Researcher: The target is a DUF4168 domain-containing protein from Desulfonatronospira.

Target sequence: MQDSKNFMGSDIGESEMDKVAEAYKSIKSIKENVHKEMTALNDSDETLQKLEKAGEDMVRAVEQQGLDFETYNEAMEAVKTDDELRRSLNKRLQSSGEH

Starting minibinder: PEKDFKEIEALEKEAEALVKEMDDPNASDALMDKTMDLFLKIFQKLIKLEQKIKAMGGSMAGLRRAQDEATQKFQTFMAKKKKLKAARAAQ

Predicted structure:
């Protein structure tokens, strides 16, 4: 084992990538919904409340998968630079639906 | 549209600085409220920029990247806010 930073990613990495993909899909849905709500609103206080609720729901979506947010965030950062992780995420997203 | 992207980037840098201040376990509610207001402004500007780019017939690739970056930064803020509030409730 020459790179210990991602050692946990062998078999656990596939299980964690399943969870990351599910959280990502939920977050994408939340983002799309709040974008529509914010586009339709003209009251700053109501718009702020909708945004805050969406943010809370995004954090909850990660937690519901049994991930802490730091793990989710690290996975999403790694996807930017690791082609194998990015392909793994995209494969899971394509089999479940569109993004 | 380049001016709009620069304005959004400036607001995101300000928001990131405030989110870093939230590493202090005594970060105030006022700091969190200010950060939330910045993210509201960022997302409202992204919505208006999307409408402008669509009206111009321009490429959406840069906007989509900006939306994704703003969303990730916002999630980081909301996770830190939740952690701070949970720590205070346990005292």
């Amino acid at each position: 084992m020459q790179d210990s930073k991602n050692f946990m990613g062998s078999d656990i990495g596939e299980s964690e990538m399943d969870k990351v993909a599910e959280a990502y899909k939920s977050i994408k849905s939340i983002k799309e919904n709040v974008h529509k709500e914010m586009t339709a609103l003209n009251d700053s206080d109501e718009t702020l409340q909708k945004l805050e609720k969406a943010g809370e729901d995004m954090v909850r979506a990660v937690e519901q998968q049994g991930l802490d947010f730091e793990t989710y965030n690290e996975a999403m950062e790694a996807v930017k630079t690791d082609d194998e992780l990015r392909r793994s995420l995209n494969k899971r997203l394509q089999s479940s639906g569109e993004h | 549209p380049e001016k709009d992207f620069k304005e959004i980037e400036a607001l995101e840098k300000e928001a990131e600085a405030l989110v870093k201040e939230m590493d202090d376990p005594n970060a105030s509610d006022a700091l969190m409220d200010k950060t939330m207001d910045l993210f509201l402004k960022i997302f409202q500007k992204l919505i208006k920029l999307e409408q402008k780019i669509k009206a111009m017939g321009g490429s959406m690739a840069g906007l989509r990247r900006a939306q994704d970056e703003a969303t990730q930064k916002f999630q980081t803020f909301m996770a830190k806010k939740k952690k701070l509030k949970a720590a205070r409730a346990a005292q």

Modeller: The structures and effects here all come from prediction, and no binding has been measured.

Researcher: Would the L40F+I47V mutant be a stronger or a weaker candidate for binding?

Modeller: Much weaker, the prediction suggests, so the starting design remains our template, the best so far. In the binder's second helix, L40 rests on target T47, L48 and L51, and I47 on target H35, M38 and T39. The mutant has no reliable bound arrangement. Phenylalanine may crowd its site or valine may underfill its own, but the two effects can't be separated.

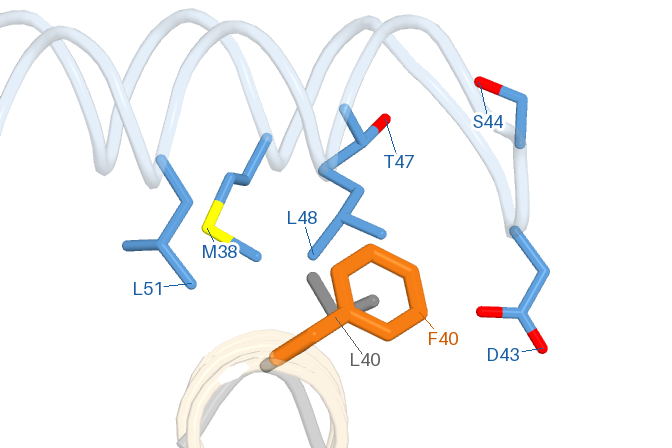
L40F near target T47, L48 and L51, with the old side chain gray, the new one orange and target residues blue. In every panel, a dashed line is a polar contact in that particular model; the text goes by what most predictions agree on, which may be fewer bonds.

Researcher: Does K82N improve or worsen binding?

Modeller: It is predicted to worsen it. K82, in the binder's third helix, lies against target E63 and forms a salt bridge with it. Asparagine is shorter and uncharged, and only grazes target V59. Losing the charge pair probably accounts for the drop.

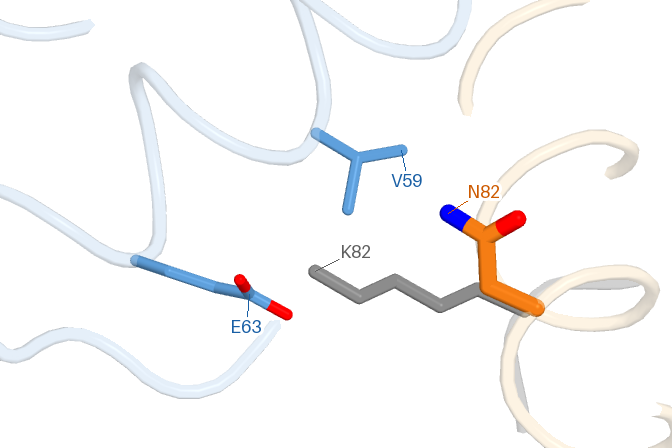
K82N with target V59 and E63.

Researcher: Rate K83R as positive, negative or null for affinity.

Modeller: Null, as modelled, so the template keeps lysine. Both side chains form a salt bridge from the third helix to target E70, and either positive group seems to serve.

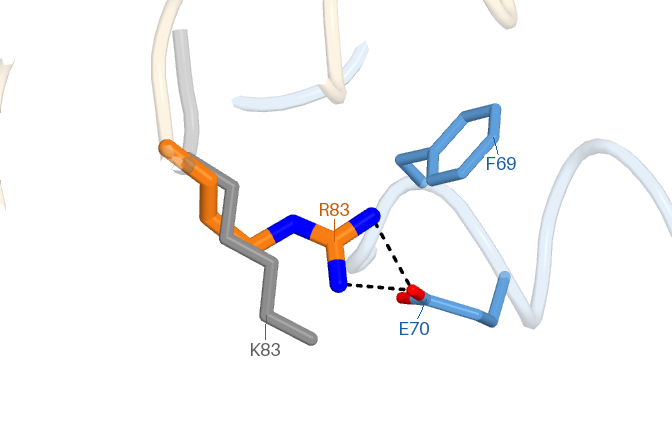
K83R with target F69 and E70.

Researcher: Does K81Q+K82R give stronger binding than the template?

Modeller: No, predicted binding weakens. Binder K81 and K82 form salt bridges with target E52 and E63, respectively. Glutamine removes one charge and arginine reshapes the other. Either could matter, and the mutant's placement is too uncertain to read new contacts from.

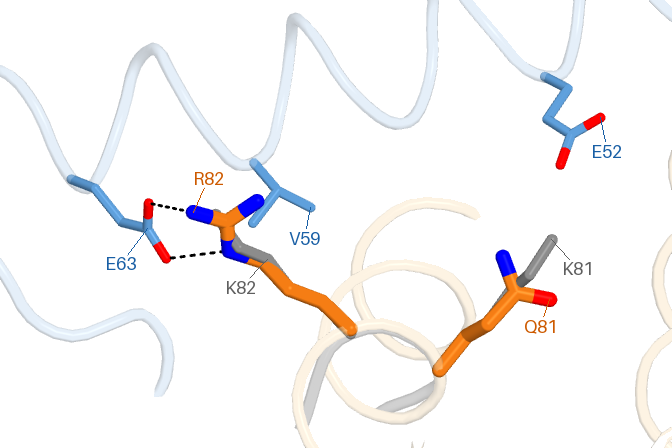
K81Q+K82R with target E52, V59 and E63.

Researcher: Does M36L+T76V weaken or strengthen binding?

Modeller: It strengthens predicted binding, and this mutant becomes the template. In the second helix, M36 contacts target L48, L51 and E52, while leucine keeps only L48 and E52. In the third, threonine and valine at 76 both just brush target F69 and N73. Both new residues suit nonpolar neighbours, but the contacts don't explain the gain or show which mutation supplies it.

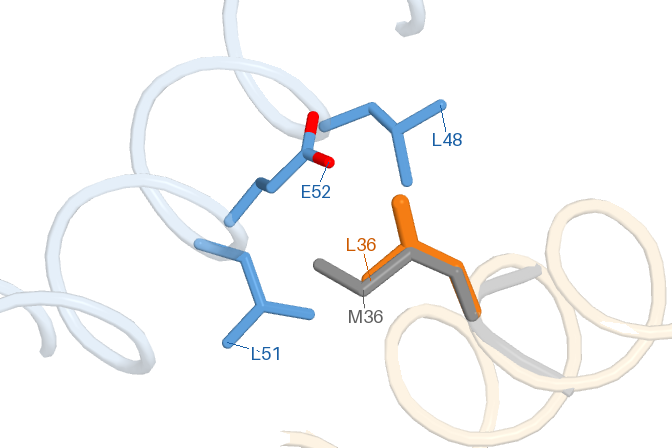
M36L with target L48, L51 and E52.

Researcher: Briefly, what is the expected effect of E50Q?

Modeller: It is expected to diminish binding. E50, in the binder's second helix, hydrogen-bonds to target H35. Glutamine hardly reaches that histidine, and a new contact between binder I47 and H35 doesn't compensate. The two side chains are similar in size, so the carboxylate is probably the better partner.

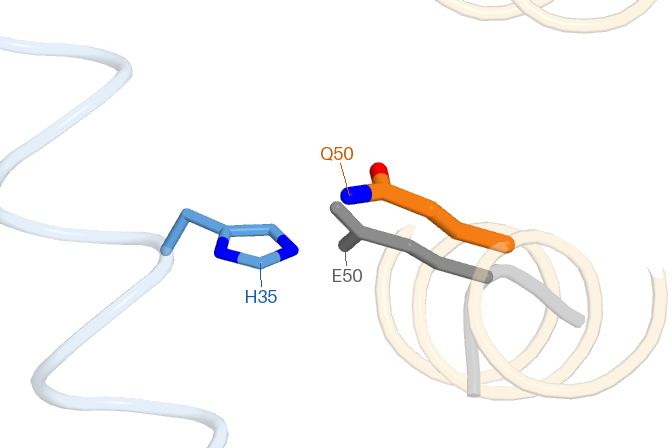
E50Q with target H35.

Researcher: Would Q44L make a stronger or a weaker candidate?

Modeller: A far weaker one, by prediction. Binder Q44, in the second helix, only skims target M38 and T47, yet with leucine no dependable complex emerges. Such light contacts don't explain so large a loss.

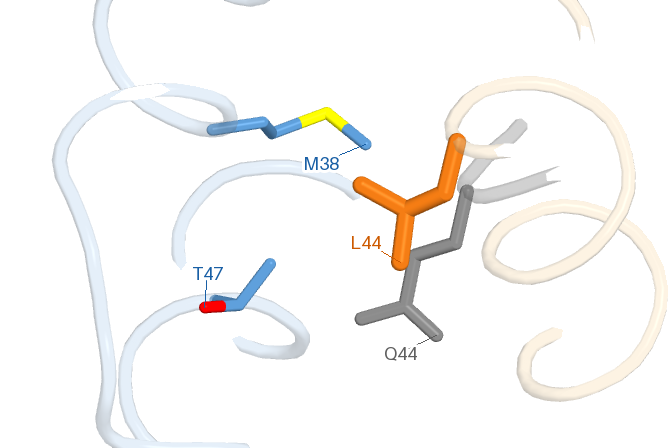
Q44L with target M38 and T47.

Researcher: Can you tell me whether Q75M improves or worsens binding?

Modeller: It improves predicted binding greatly, and joins M36L and T76V in the template. Position 75, in the binder's third helix, nestles against target I27, M58 and F69 before and after. All three are hydrophobic, so the likely benefit is replacing a polar amide, which is costly to remove from water, with a flexible nonpolar chain of similar length. The gain comes even though binder Q72 loses its hydrogen bond to target K80.

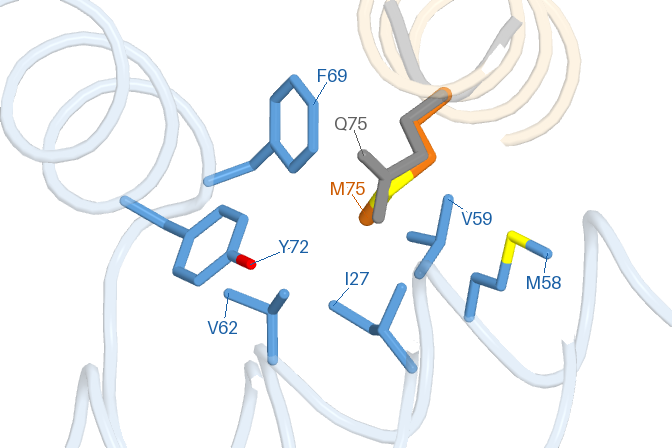
Q75M among target I27, M58, V59, V62, F69 and Y72.

Researcher: Is Q44V positive, negative or null for affinity?

Modeller: Null, most likely, in the prediction, so glutamine stays. Valine keeps a faint contact with target M38 and loses the one with T47. This argues against a simple ban on hydrophobic residues here, although leucine was assessed on an earlier template.

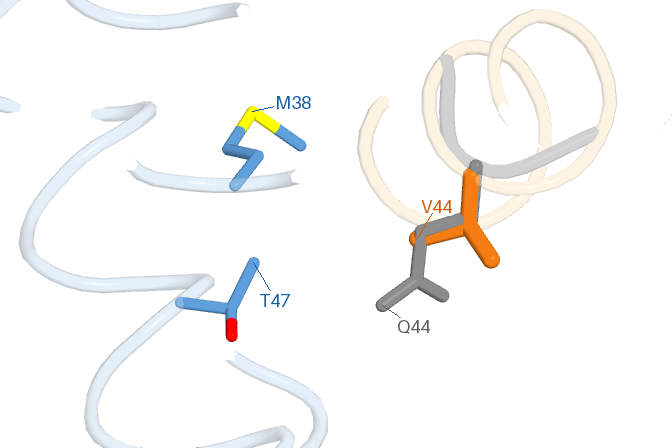
Q44V with target M38 and T47.

Researcher: Does T71E bring stronger binding than the template?

Modeller: No, modelled binding about matches it, and threonine stays. T71, in the binder's third helix, leans on target M58, whereas glutamate lies along target K31 and forms a salt bridge with it. Binder D68 loses its own bridge to K31, and binder E69 its bridge to target K80. Meanwhile, binder Q72 regains its hydrogen bond to K80, and binder F74 reaches M58. The gains and losses appear to cancel.

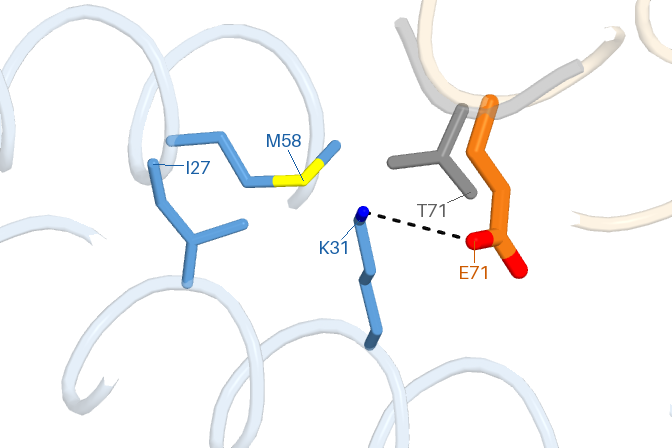
T71E with target I27, K31 and M58.

Researcher: Does M78K+K82N strengthen or weaken binding?

Modeller: It weakens predicted binding sharply. M78, in the binder's third helix, covers target E52, G55 and E56. Lysine still touches G55 and forms salt bridges with both glutamates, while N82 gives up the bridge to target E63 and only brushes E56 and V59. K82N was already unfavorable alone on the starting design, so lysine's share of the loss is unclear. Its new bridges don't rescue the pair.

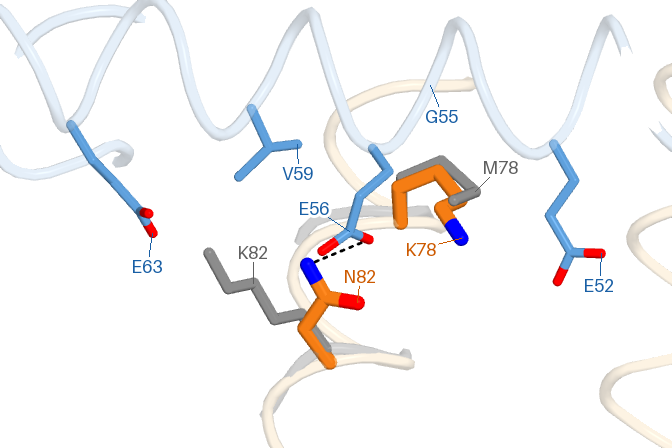
M78K+K82N with target E52, G55, E56, V59 and E63.

Researcher: What effect is expected from F43L+A79F?

Modeller: Essentially none on predicted binding, and neither is kept. In the second helix, binder F43 contacts target L51, while leucine contacts target M38 instead. In the third, A79 sits against target V59 and F69, and phenylalanine adds E70. Binder L36 also gains target L51, and binder Q72 hydrogen-bonds to target K80. Both swaps may be tolerated, or one may offset the other.

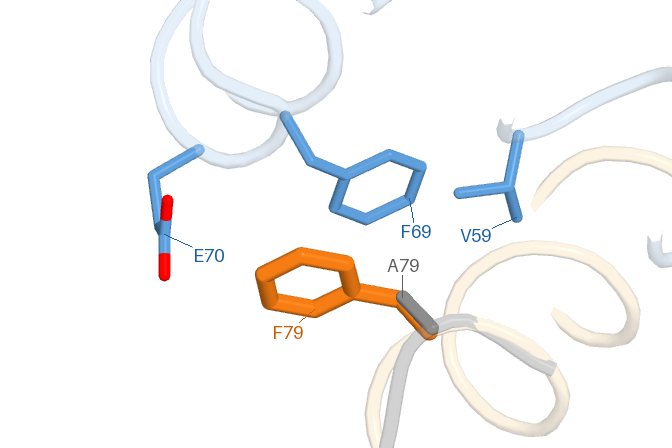
A79F with target V59, F69 and E70.

Researcher: Would the Q44D mutant be a stronger or a weaker candidate?

Modeller: Neither, it seems equivalent in the model, and the template is unchanged. Aspartate, like valine, just grazes target M38, and binder F43 picks up a contact with that methionine. With both a charged and a nonpolar replacement tolerated, position 44 probably contributes little directly. The leucine result remains unexplained.

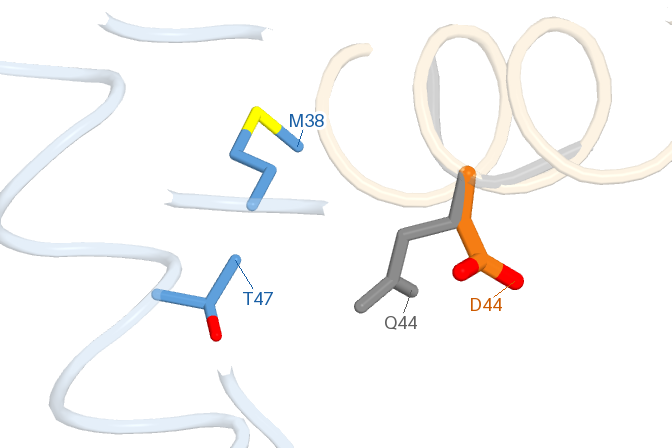
Q44D with target M38 and T47.

Researcher: Does L40I+M78Y improve or worsen binding?

Modeller: It worsens it greatly, as computed. Binder L40 reaches target T47, L48 and L51, but isoleucine, which branches closer to the backbone, retains only L48. Tyrosine at 78 keeps methionine's partners, target E52, G55 and E56, and binder K82 gains a salt bridge to E56. Reduced packing at 40 is a plausible cause, but the bulky tyrosine could also contribute.

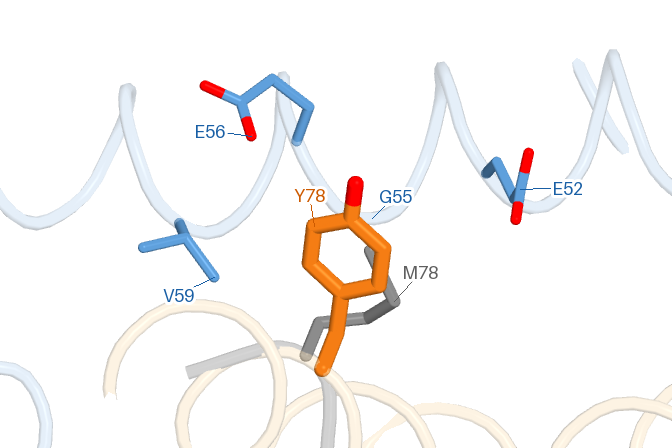
M78Y with target E52, G55, E56 and V59.

Researcher: Rate T71S for affinity: positive, negative or null?

Modeller: Probably null, going by the prediction, so it isn't adopted. Serine touches target K31 instead of M58, and binder F74 takes up contact with M58. As with glutamate, that neighbour may be covering for the missing threonine.

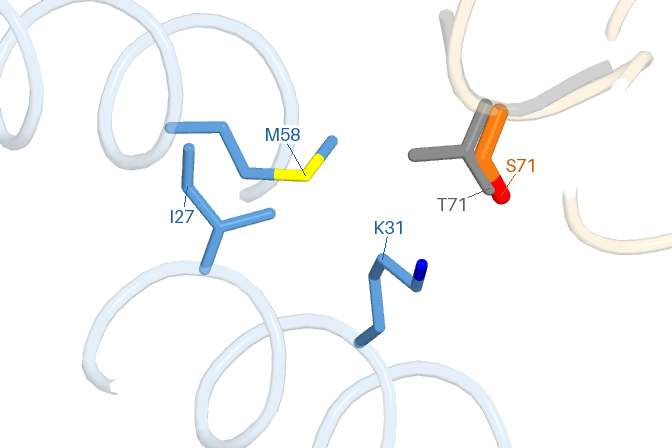
T71S with target I27, K31 and M58.

Researcher: Does L36K bind more strongly than the template?

Modeller: No, predicted binding is about level, and leucine stays. Lysine preserves the contacts with target L48 and E52 and adds a salt bridge to E52. Its hydrocarbon stem presumably stands in for leucine, while the bridge may only repay the cost of drawing charges away from water.

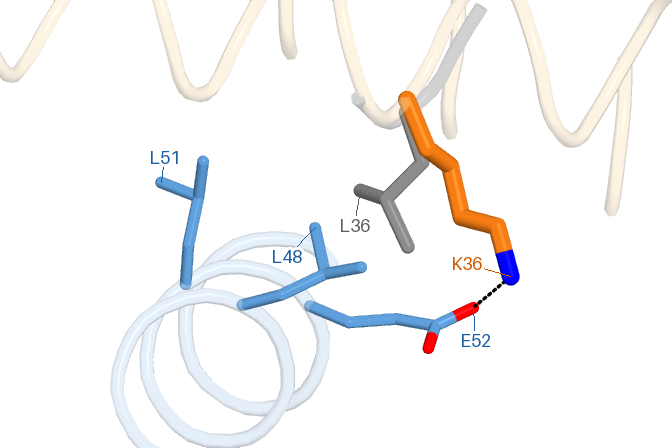
L36K with target L48, L51 and E52.

Researcher: Does D37E weaken or strengthen binding?

Modeller: Neither, it holds steady in the model, so aspartate stays. D37, in the binder's second helix, scarcely meets target L48. The longer glutamate settles against it, and binder K82 adds packing against target E63, but these additions seem too minor to matter.

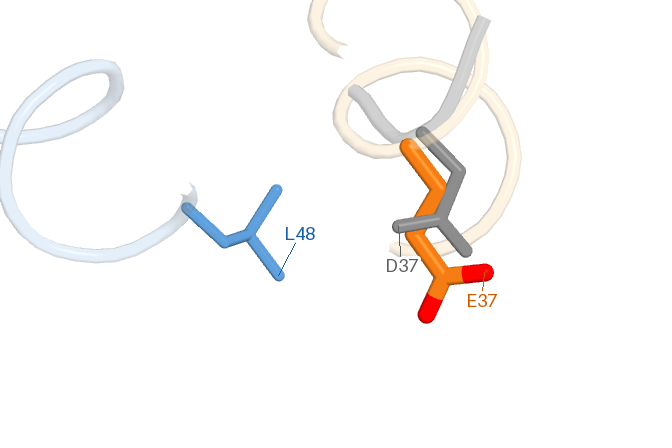
D37E with target L48.

Researcher: In short, what is the expected effect of F74R?

Modeller: It is expected to diminish binding greatly. F74, in the binder's third helix, lies over target L51 and G55, and arginine keeps only L51. Glycine has no side chain, so it probably leaves a flat patch that an aromatic ring covers well and a flexible, charged chain covers poorly.

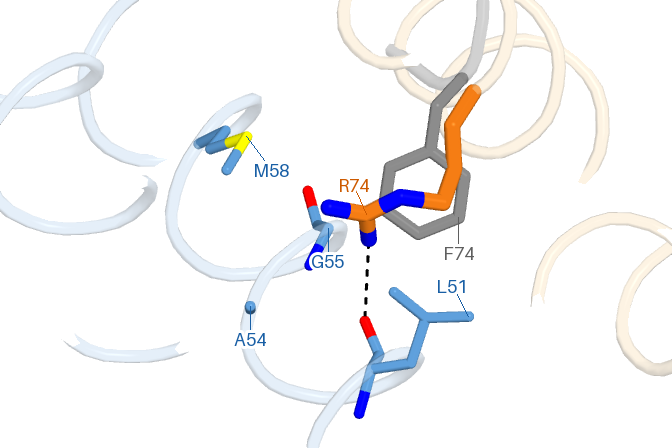
F74R with target L51, A54, G55 and M58.

Researcher: Which design is best overall?

Modeller: The template carrying M36L+Q75M+T76V. It is predicted to bind far better than the starting design, with a confidently modelled interface.

Its sequence: PEKDFKEIEALEKEAEALVKEMDDPNASDALMDKTLDLFLKIFQKLIKLEQKIKAMGGSMAGLRRAQDEATQKFMVFMAKKKKLKAARAAQ

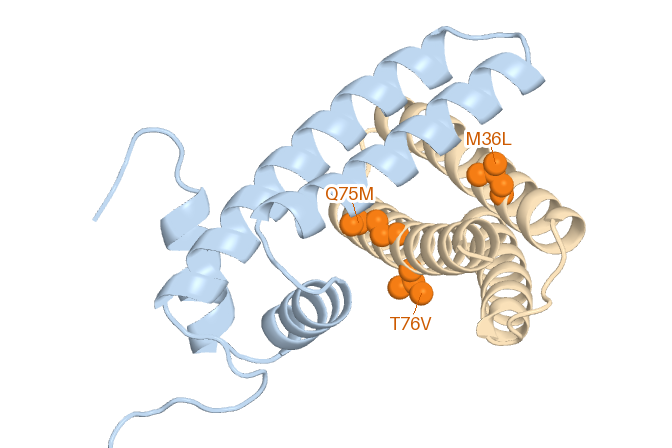
The final complex, with the target pale blue, the binder pale orange and side chains that differ from the start as orange spheres.

Researcher: What does this target want from a binder?

Modeller: The predictions favor two helices presenting nonpolar side chains to the target's helical face. The clearest preferences are methionine at binder position 75, against target I27, M58 and F69, and phenylalanine at 74, over target L51 and G55. They also favor keeping L40, I47 and M78, though these changed only in pairs, and the L36 and V76 combination.

Around that core, they favor glutamate at binder 50 for target H35 and lysine at 82 for target E63. Binder K81, paired with target E52, is also worth keeping, on less direct evidence. Binder D68, E69 and Q72 supply further polar contacts but were never varied, while positions 36, 37, 71 and 83 allow some latitude.

The predictions argue against a polar amide at 75, arginine at 74, glutamine at 50, asparagine at 82 and, for unclear reasons, leucine at 44. No mutant that adds a salt bridge improves predicted binding, and the largest gain comes from matching a side chain's chemistry to the hydrophobic patch it already touches.